Ranking antibody variants against a regulator of ribonuclease activity B domain-containing protein

The target is a regulator of ribonuclease activity B domain-containing protein from Gammaproteobacteria.

Target sequence (residues named without a prefix): MNFPDDTDGDVLRSLDESGFDFSKPTTIDFNIDFVSWPPHPDAISKLKEFAGAVEIYEPDEEYSGYVLFNIHQILSYELVIDTQENVTTLMAEYGGVCESWGVFS

Starting antibody Fv (heavy chain H: and light chain L:, each numbered sequentially): VH: QVQLVQSGAEVKKPGASVKVSCKAFGYTFADRSMHWVRQAPGQGLEWVGWISYSSGLTKYAQKFQGRVTMTRDTSISTAYMELSRLRSDDTAVYYCARGGYLFFVYFFNVWGQGTMVTVSS VL: DIQMTQSPSSVSASVGDRVTIACRASQDIGNGLNWYQQRPGKAPQLLIYAASFLQSGVPSRFSGSGSGTDFTLTINSLQPEDFATYYCQQGFGGRTTFGGGTKLEIK

Folding the sequences together gives this model.
């Protein structure tokens, strides 16, 4: 498969080289980083409306906290770009950014 | 061909600031995040922070919060790290490193040559 | 807060030896462990990512294994260029922490 030369394309290319099956739906996890912690309760409520459930990871001495959500769909470049863009737009007023994702087996 | 080239060594007094530059070659700069990692003489590696290239969001390690600023100029493919209120224990080599990830495992696959910053009275 | 403990802190070995370096995480990080080589006076270089994936251009004498909390870097026939300091780095979930390093010296 031929993916763009960017961060998301690099991940997809690595998955393709490892034999990932792009023809079947999979669970795709998305990461949201926030400029400040904790995120506003309305941000979490909106994410739950979008994704159904979220996982919240509290900050420690070295890291800010972050939030994960997932979707279950056929993985594609357009899907990950659109999802990251839509969620970043939704979280913008709360200082949230969605710009990384992954799949687990 | 992918390369990160950093600005030259700096000698500073305590209380001063330093701004280190990192110019990218051989890839589309705006499409990947940049990290900064430092190493005090004879010591291990310490993550300082990063800047997102899609949004400009920055995250810094807690010990640097309030003293470090990471910026970028995409028109010249250059990232910057500025550290203020320098102390003698800020003496270190400062590296820029291009981030990558797979399976939510984040790693640094391209490194600059490092910039020695010496803070002495 | 994830702590990374490397052992040993230094090891003395000869060309041709097999060397094993350990890294332990204070909590389960899945396969979220990377290995770097740093030769004297040089920047670190990625060797292995996600516990066991070999970075392009890295010799096959290097291998990584482990998951959860316990990880191992193995060098199966030391060459003169392998005398360096090795760092593990936890990268799972957007967090990053380096181990204290293991210096590999020629005997």
């Amino acid at each position: 498969m031929n993916f763009p030369d960017d961060t998301d394309g690099d991940v997809l290319r690595s998955l393709d080289e490892s034999g990932f099956d792009f023809s079947k739906p999979t669970t795709i996890d998305f990461n949201i980083d926030f400029v400040s912690w904790p995120p506003h309760p309305d941000a979490i409520s909106k994410l739950k409306e979008f994704a159904g459930a979220v996982e919240i990871y509290e900050p420690d001495e070295e890291y800010s906290g972050y939030v994960l959500f997932n979707i279950h769909q056929i993985l594609s470049y357009e899907l990950v770009i659109d999802t990251q863009e839509n969620v970043t737009t939704l979280m913008a007023e709360y200082g949230g950014v969605c710009e990384s994702w992954g799949v687990f087996s | 061909q992918v390369q990160l080239v950093q600005s030259g060594a700096e000698v500073k007094k305590p209380g001063a600031s330093v701004k280190v530059s990192c110019k990218a070659f051989g890839y589309t700069f705006a499409d990947r995040s940049m990290h900064w990692v430092r190493q005090a003489p004879g010591q291990g590696l310490e993550w300082v922070g990063w800047i997102s290239y899609s949004s400009g969001l920055t995250k810094y390690a807690q010990k640097f919060q309030g003293r470090v600023t990471m910026t970028r100029d995409t028109s010249i493919s250059t990232a910057y790290m500025e550290l203020s209120r320098l102390r003698s224990d800020d003496t270190a080599v400062y590296y820029c490193a291009r981030g990558g990830y797979l399976f939510f495992v984040y790693f640094f696959n391209v490194w600059g040559q490092g910039t020695m910053v010496t803070v002495s009275s | 807060d994830i702590q990374m403990t490397q052992s040993p802190s230094s090891v003395s070995a000869s060309v041709g030896d097999r060397v094993t370096i350990a890294c332990r995480a204070s909590q389960d990080i899945g396969n979220g462990l990377n290995w770097y080589q740093q030769r004297p006076g040089k920047a670190p270089q990625l060797l292995i990512y996600a516990a066991s994936f070999l970075q392009s251009g890295v010799p096959s004498r290097f291998s990584g294994s482990g998951s959860g909390t316990d990880f191992t870097l193995t060098i199966n026939s030391l060459q003169p260029e392998d005398f360096a300091t090795y760092y593990c780095q936890q990268g799972f979930g957007g967090r990053t922490t380096f181990g204290g390093g293991t210096k590999l010296e020629i005997k």

All structures and binding outcomes here come from computed models of the complex and its interface, not from measurements.

What does H:Arg32→His + H:Ser52→Tyr do? These residues lie in CDR-H1 and CDR-H2, with unknown contacts because the starting design cannot be placed reliably on the target.

Result: The mutant ranks worse, and the starting design stays. Its placement is also uncertain, so contacts cannot explain the decline.

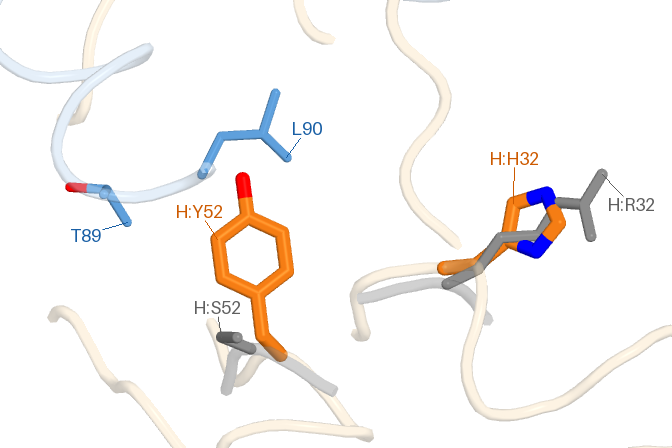
H:Arg32→His + H:Ser52→Tyr with the old binder laid onto the new pose, showing old side chains in gray, new ones in orange and target Thr89 and Leu90 in blue. Throughout, dashed lines are the polar contacts of just the one model drawn; the description keeps to bonds found in a majority of the models.

How does H:Ser54→Arg fare? This CDR-H2 serine likewise has no assignable contacts.

Result: Predicted binding is greatly improved, making this the best design so far. H:Arg54 forms a salt bridge with Asp8 and rests against Glu99. A long, positive side chain probably anchors the loop to this acidic patch.

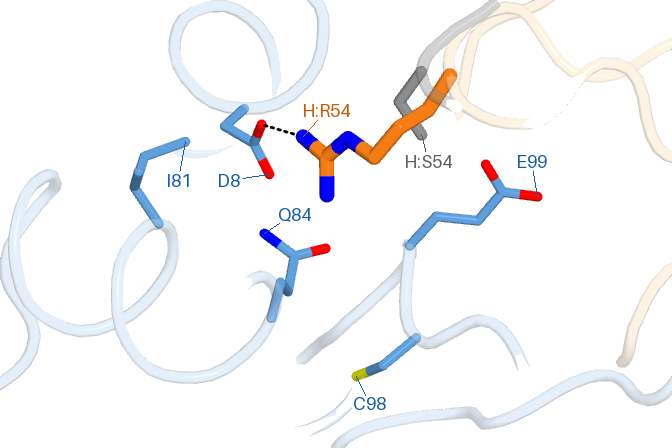
H:Ser54→Arg with target Asp8, Gln84 and Glu99.

With H:Arg54 in place, what follows from H:Tyr53→Thr? This neighbouring tyrosine lies against Thr7.

Result: The swap is predicted to be severely damaging and is dropped. No dependable binding geometry remains, perhaps because threonine is too short to replace the ring's packing.

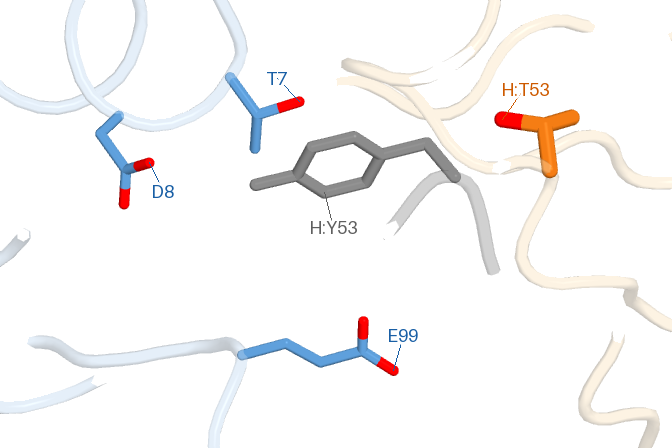
H:Tyr53→Thr laid onto the earlier design's pose, with target Thr7, Asp8 and Glu99.

What happens with H:Tyr101→Gln in CDR-H3? The tyrosine touches Thr7, Val11 and Ser100 and hydrogen-bonds to the backbone of Trp101.

Result: This mutant ranks far worse and cannot be positioned with confidence. Glutamine can hydrogen-bond, but presumably cannot stand in for the broad aromatic surface.

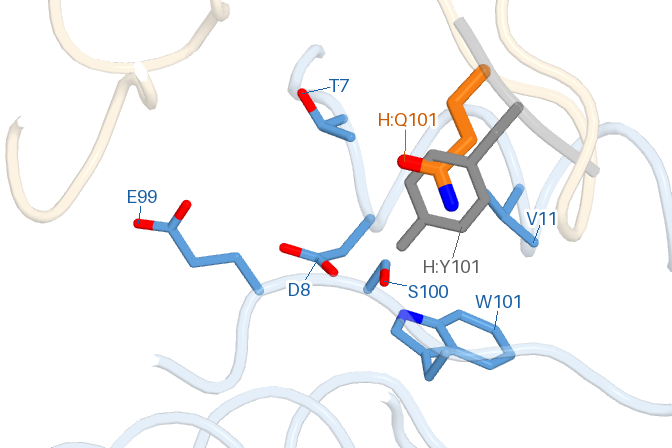
H:Tyr101→Gln with target Thr7, Val11, Ser100 and Trp101.

In CDR-H2, H:Leu57 sits against Asp33 and Val35. What does H:Leu57→Thr change?

Result: Predicted binding is reduced, so leucine stays. Threonine makes no persistent contact, although H:Tyr53 gains a hydrogen bond to Asp8 and the H:Ser55 backbone gains one to Glu99. These apparently do not repay the lost packing.

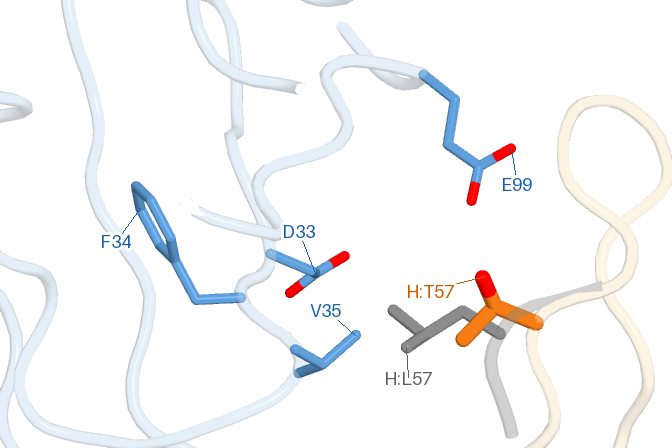
H:Leu57→Thr with target Asp33, Phe34 and Val35.

How does H:Gly99→Leu + H:Tyr101→His compare? In CDR-H3, the glycine has no lasting target contact, while the tyrosine engages Thr7, Val11, Ser100 and Trp101.

Result: The pair ranks far below the best design so far and has no reliable placement. Leucine might distort the loop, or histidine might fill the tyrosine's site poorly; the effects cannot be separated.

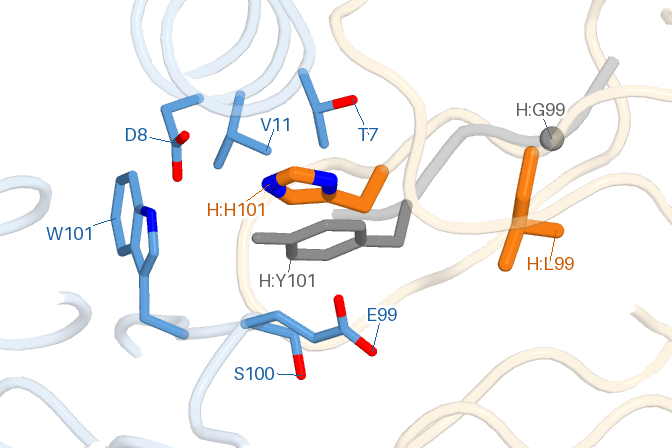
H:Gly99→Leu + H:Tyr101→His laid onto the earlier design's pose, with target Thr7, Val11 and Trp101.

What is the effect of H:Arg54→Tyr? The arginine pairs with Asp8 and touches Glu99.

Result: Predicted binding is sharply reduced, and the arrangement becomes uncertain, as it is with serine here. Arginine stays, and bulk without charge seems insufficient.

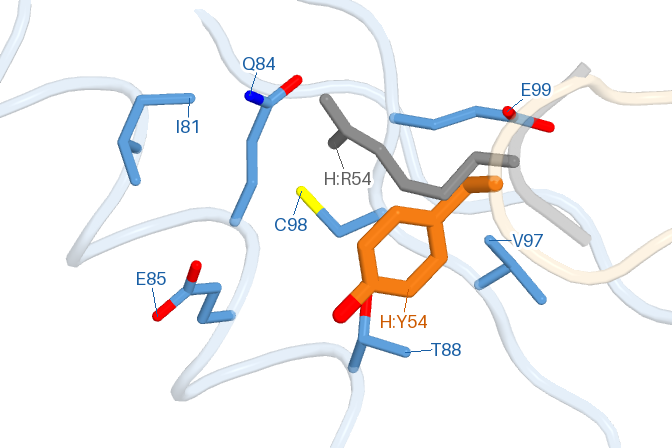
H:Arg54→Tyr with target Gln84, Val97 and Glu99.

Where does H:Tyr101→Met rank? It replaces the ring that meets Thr7, Val11 and Ser100, and the hydroxyl bonded to the Trp101 backbone.

Result: It ranks far worse, with no trustworthy model of the complex. A flexible hydrophobic chain apparently cannot substitute for a flat ring with a polar tip.

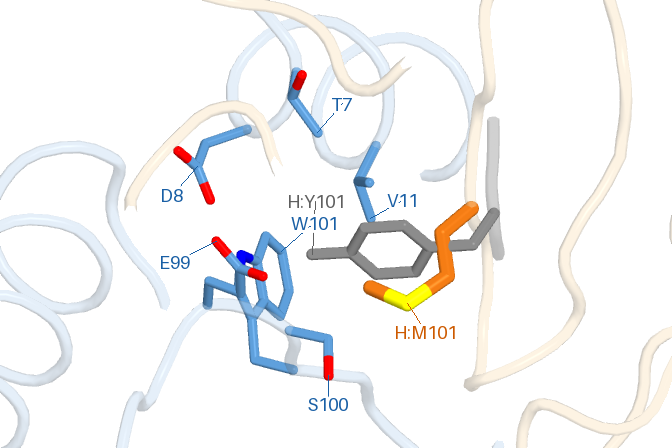
H:Tyr101→Met with target Thr7, Val11, Ser100 and Trp101.

What comes of H:Leu102→Gln + L:Tyr49→Phe? The CDR-H3 leucine packs against Ser14 and Leu15 in a target helix, and the framework tyrosine hydrogen-bonds to Ser14.

Result: The combination is predicted to be highly damaging and leaves the binding mode unresolved. One swap makes a hydrophobic contact polar and the other removes a bonding hydroxyl, so either or both could be responsible.

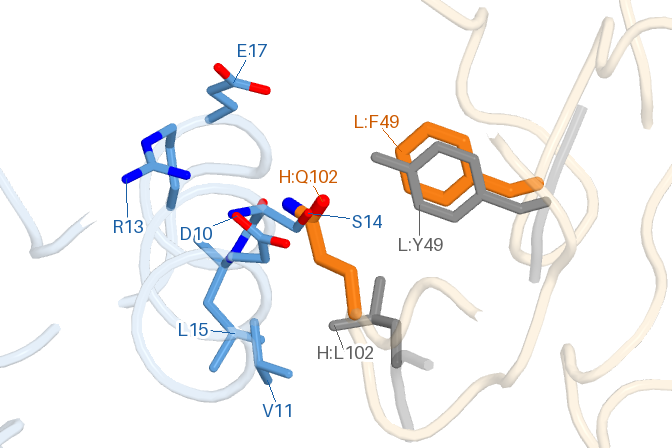
H:Leu102→Gln + L:Tyr49→Phe laid onto the earlier design's pose, with target Ser14 and Leu15.

In CDR-L3, L:Gly94 makes no consistent target contact. How does L:Gly94→Arg fare?

Result: The mutant ranks better and is carried forward. L:Arg94 forms a salt bridge with Asp33, while H:Lys59 gives up its own bridge there and bonds to Ser64. H:Arg54 gains contact with Val97, and H:Phe103 loses Val103 and Phe104. The new arginine may be the better-placed partner for Asp33.

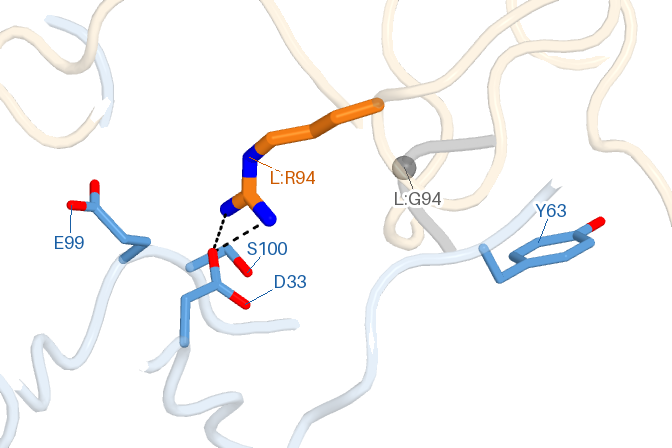
L:Gly94→Arg with target Asp33 and Tyr63.

What does H:Tyr101→Arg do in this design? The tyrosine still contacts Thr7, Val11, Ser100 and the Trp101 backbone.

Result: Predicted binding is greatly reduced, and no clear docking emerges. Even on this acidic target, positive charge seems a poor exchange for the tyrosine's fit.

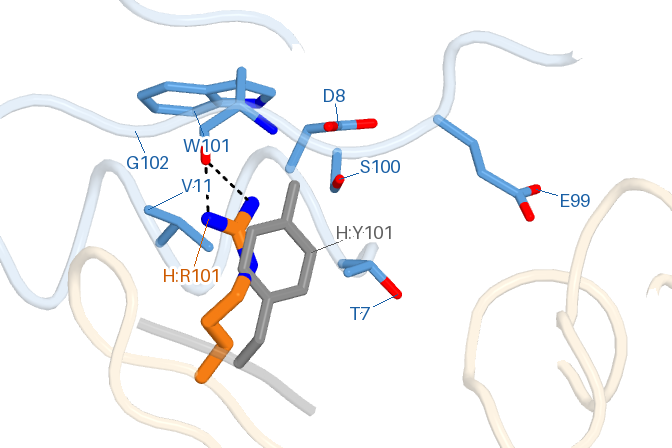
H:Tyr101→Arg with target Asp8, Val11 and Trp101.

How does H:Arg32→Tyr + L:Arg95→Pro compare? H:Arg32 forms salt bridges with Asp5 and Asp10, bonds to the Asp5 backbone and touches Asp6. L:Arg95, in CDR-L3, only grazes Asp60, Glu61 and Glu62.

Result: The pair is predicted to be advantageous, and both swaps are kept. H:Tyr32 lies against Asp6, Thr7 and Asp10, hydrogen-bonding to Asp10 and the Asp6 backbone, while L:Pro95 just brushes Glu62. In CDR-H2, the backbones of H:Tyr53 and H:Arg54 gain bonds to Glu99 as some other contacts lapse. Tyrosine's fit or proline's rigidity could help, but neither is tested alone.

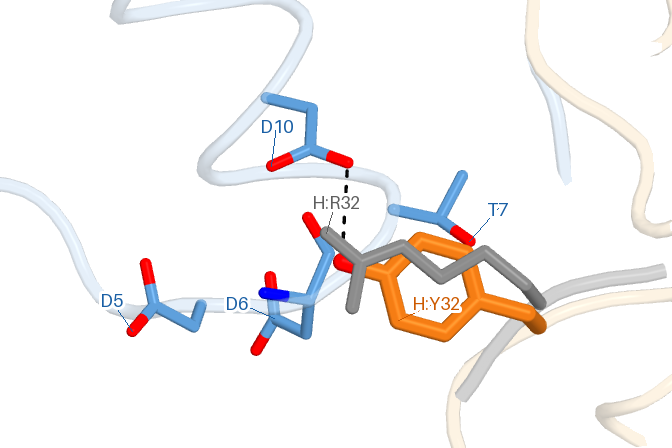
H:Arg32→Tyr with target Asp5, Asp6, Thr7 and Asp10.

What follows from H:Tyr53→Arg? The tyrosine now touches Thr7 and Glu99, hydrogen-bonds to Asp8 and bonds to Glu99 through its backbone.

Result: The mutant ranks worse and is set aside, despite salt bridges to Asp8 and Glu99 and a hydrogen bond to Gln84. H:Arg54 loses its hold on Glu99, and H:Asp31 loses a backbone bond with Thr7. The adjacent arginines may compete for one acidic patch.

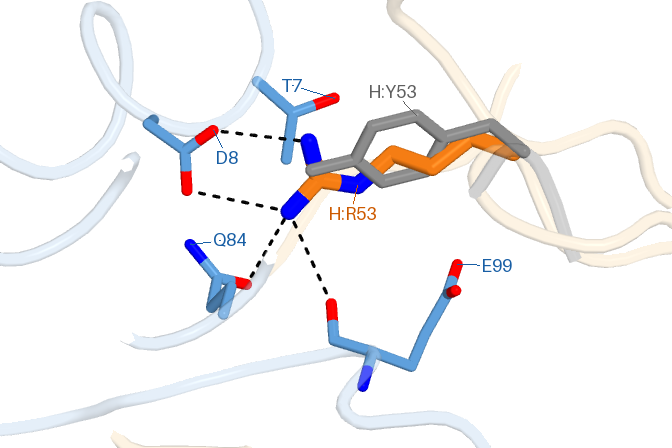
H:Tyr53→Arg with target Thr7, Asp8, Gln84 and Glu99.

In CDR-H3, H:Phe103 leans on Leu15. What happens with H:Phe103→Asn?

Result: Predicted binding is improved, giving a new best design so far. H:Asn103 hydrogen-bonds to the Val103 backbone and touches Phe104. L:Tyr49 regains its bond to Ser14, while L:Arg94 loses a backbone bond with Ser64. A small amide probably suits this accessible target backbone better than a nonpolar ring.

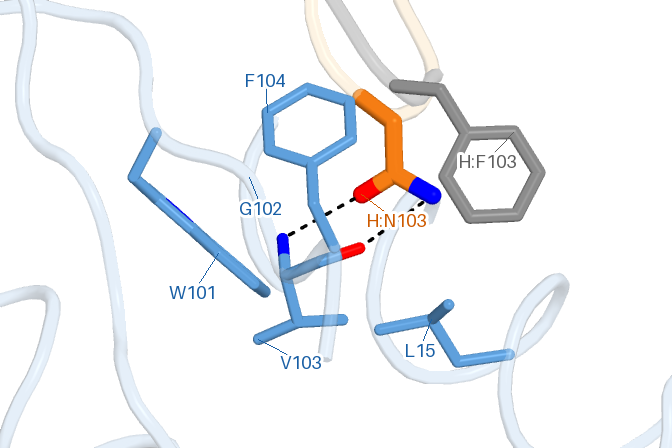
H:Phe103→Asn with target Leu15, Val103 and Phe104.

Where does H:Arg54→Lys rank? The arginine pairs with Asp8, touches Gln84 and Glu99, and bonds to Glu99 through its backbone.

Result: It ranks worse, so arginine remains. Lysine lies along Gln84, Val97, Cys98 and Glu99 without the Asp8 salt bridge, and H:Tyr53 also loses its bond to Asp8. Arginine's reach and forked tip appear to matter alongside its charge.

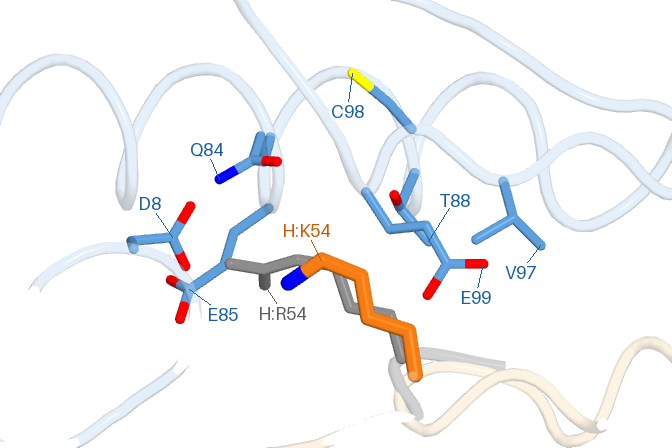
H:Arg54→Lys with target Asp8, Gln84, Val97 and Glu99.

How does H:Tyr101→Arg fare with H:Tyr32, L:Pro95 and H:Asn103 present? The tyrosine nestles among Thr7, Val11, Ser100 and Trp101, hydrogen-bonding to that tryptophan's backbone and side chain.

Result: The swap is again predicted to be damaging, though less severely. Arginine pairs with Asp8 and keeps Val11, Ser100 and the backbone bond, but no longer packs against Thr7 or Trp101. The improved surroundings may hold the complex together without making up for the ring.

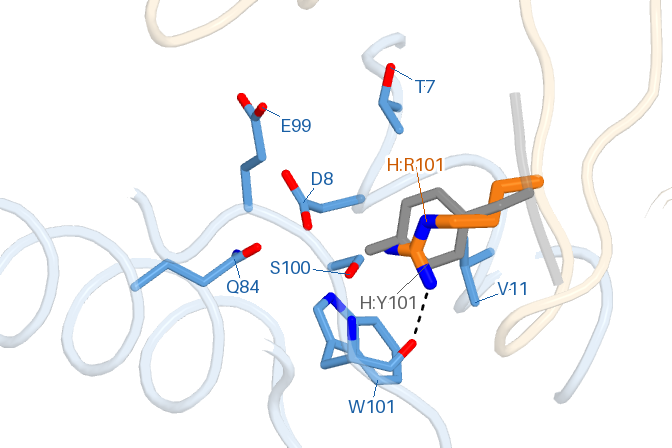
H:Tyr101→Arg with target Thr7, Asp8, Val11, Ser100 and Trp101.

The best design overall carries H:Arg32→Tyr + H:Ser54→Arg + H:Phe103→Asn + L:Gly94→Arg + L:Arg95→Pro. It ranks far better than the start, and its interface is predicted with confidence.

Its sequence: VH: QVQLVQSGAEVKKPGASVKVSCKAFGYTFADYSMHWVRQAPGQGLEWVGWISYRSGLTKYAQKFQGRVTMTRDTSISTAYMELSRLRSDDTAVYYCARGGYLNFVYFFNVWGQGTMVTVSS VL: DIQMTQSPSSVSASVGDRVTIACRASQDIGNGLNWYQQRPGKAPQLLIYAASFLQSGVPSRFSGSGSGTDFTLTINSLQPEDFATYYCQQGFGRPTTFGGGTKLEIK

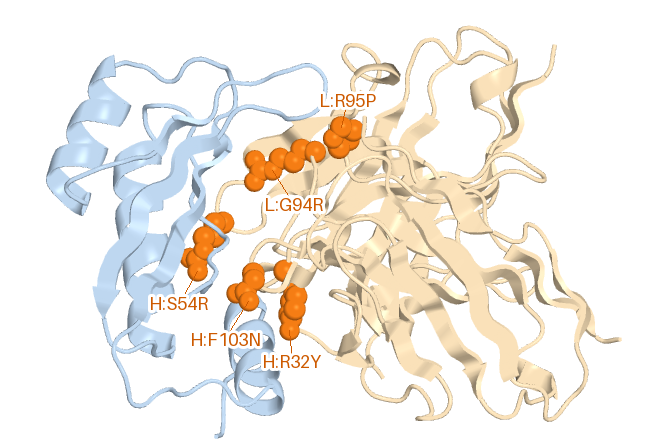
The whole final complex, with the target pale blue, the binder pale orange and side chains that differ from the start as orange spheres.

Against this target, the predictions favor arginine at two particular places: H:54, facing Asp8 and Glu99, and L:94, facing Asp33. They favor tyrosines that both pack and hydrogen-bond around Thr7, at H:53 and H:101, and also at H:32, where the evidence is shared with L:Pro95. Leucine suits H:57, against Phe34, Val35 and Val97, and a small amide suits H:103, beside the Val103 backbone. H:Leu102 and L:Tyr49 are best kept together at the Ser14 helix. H:Phe104 also packs broadly across Asp29, Asn31 and the Trp101 loop, though no swap tests it.

The predictions argue against shortening H:53 or H:57, replacing H:Tyr101, or exchanging H:Arg54 even for lysine. They also discourage adding positive charge simply because the target is acidic, since arginines at H:53 and H:101 can form salt bridges yet rank below the tyrosines they replace.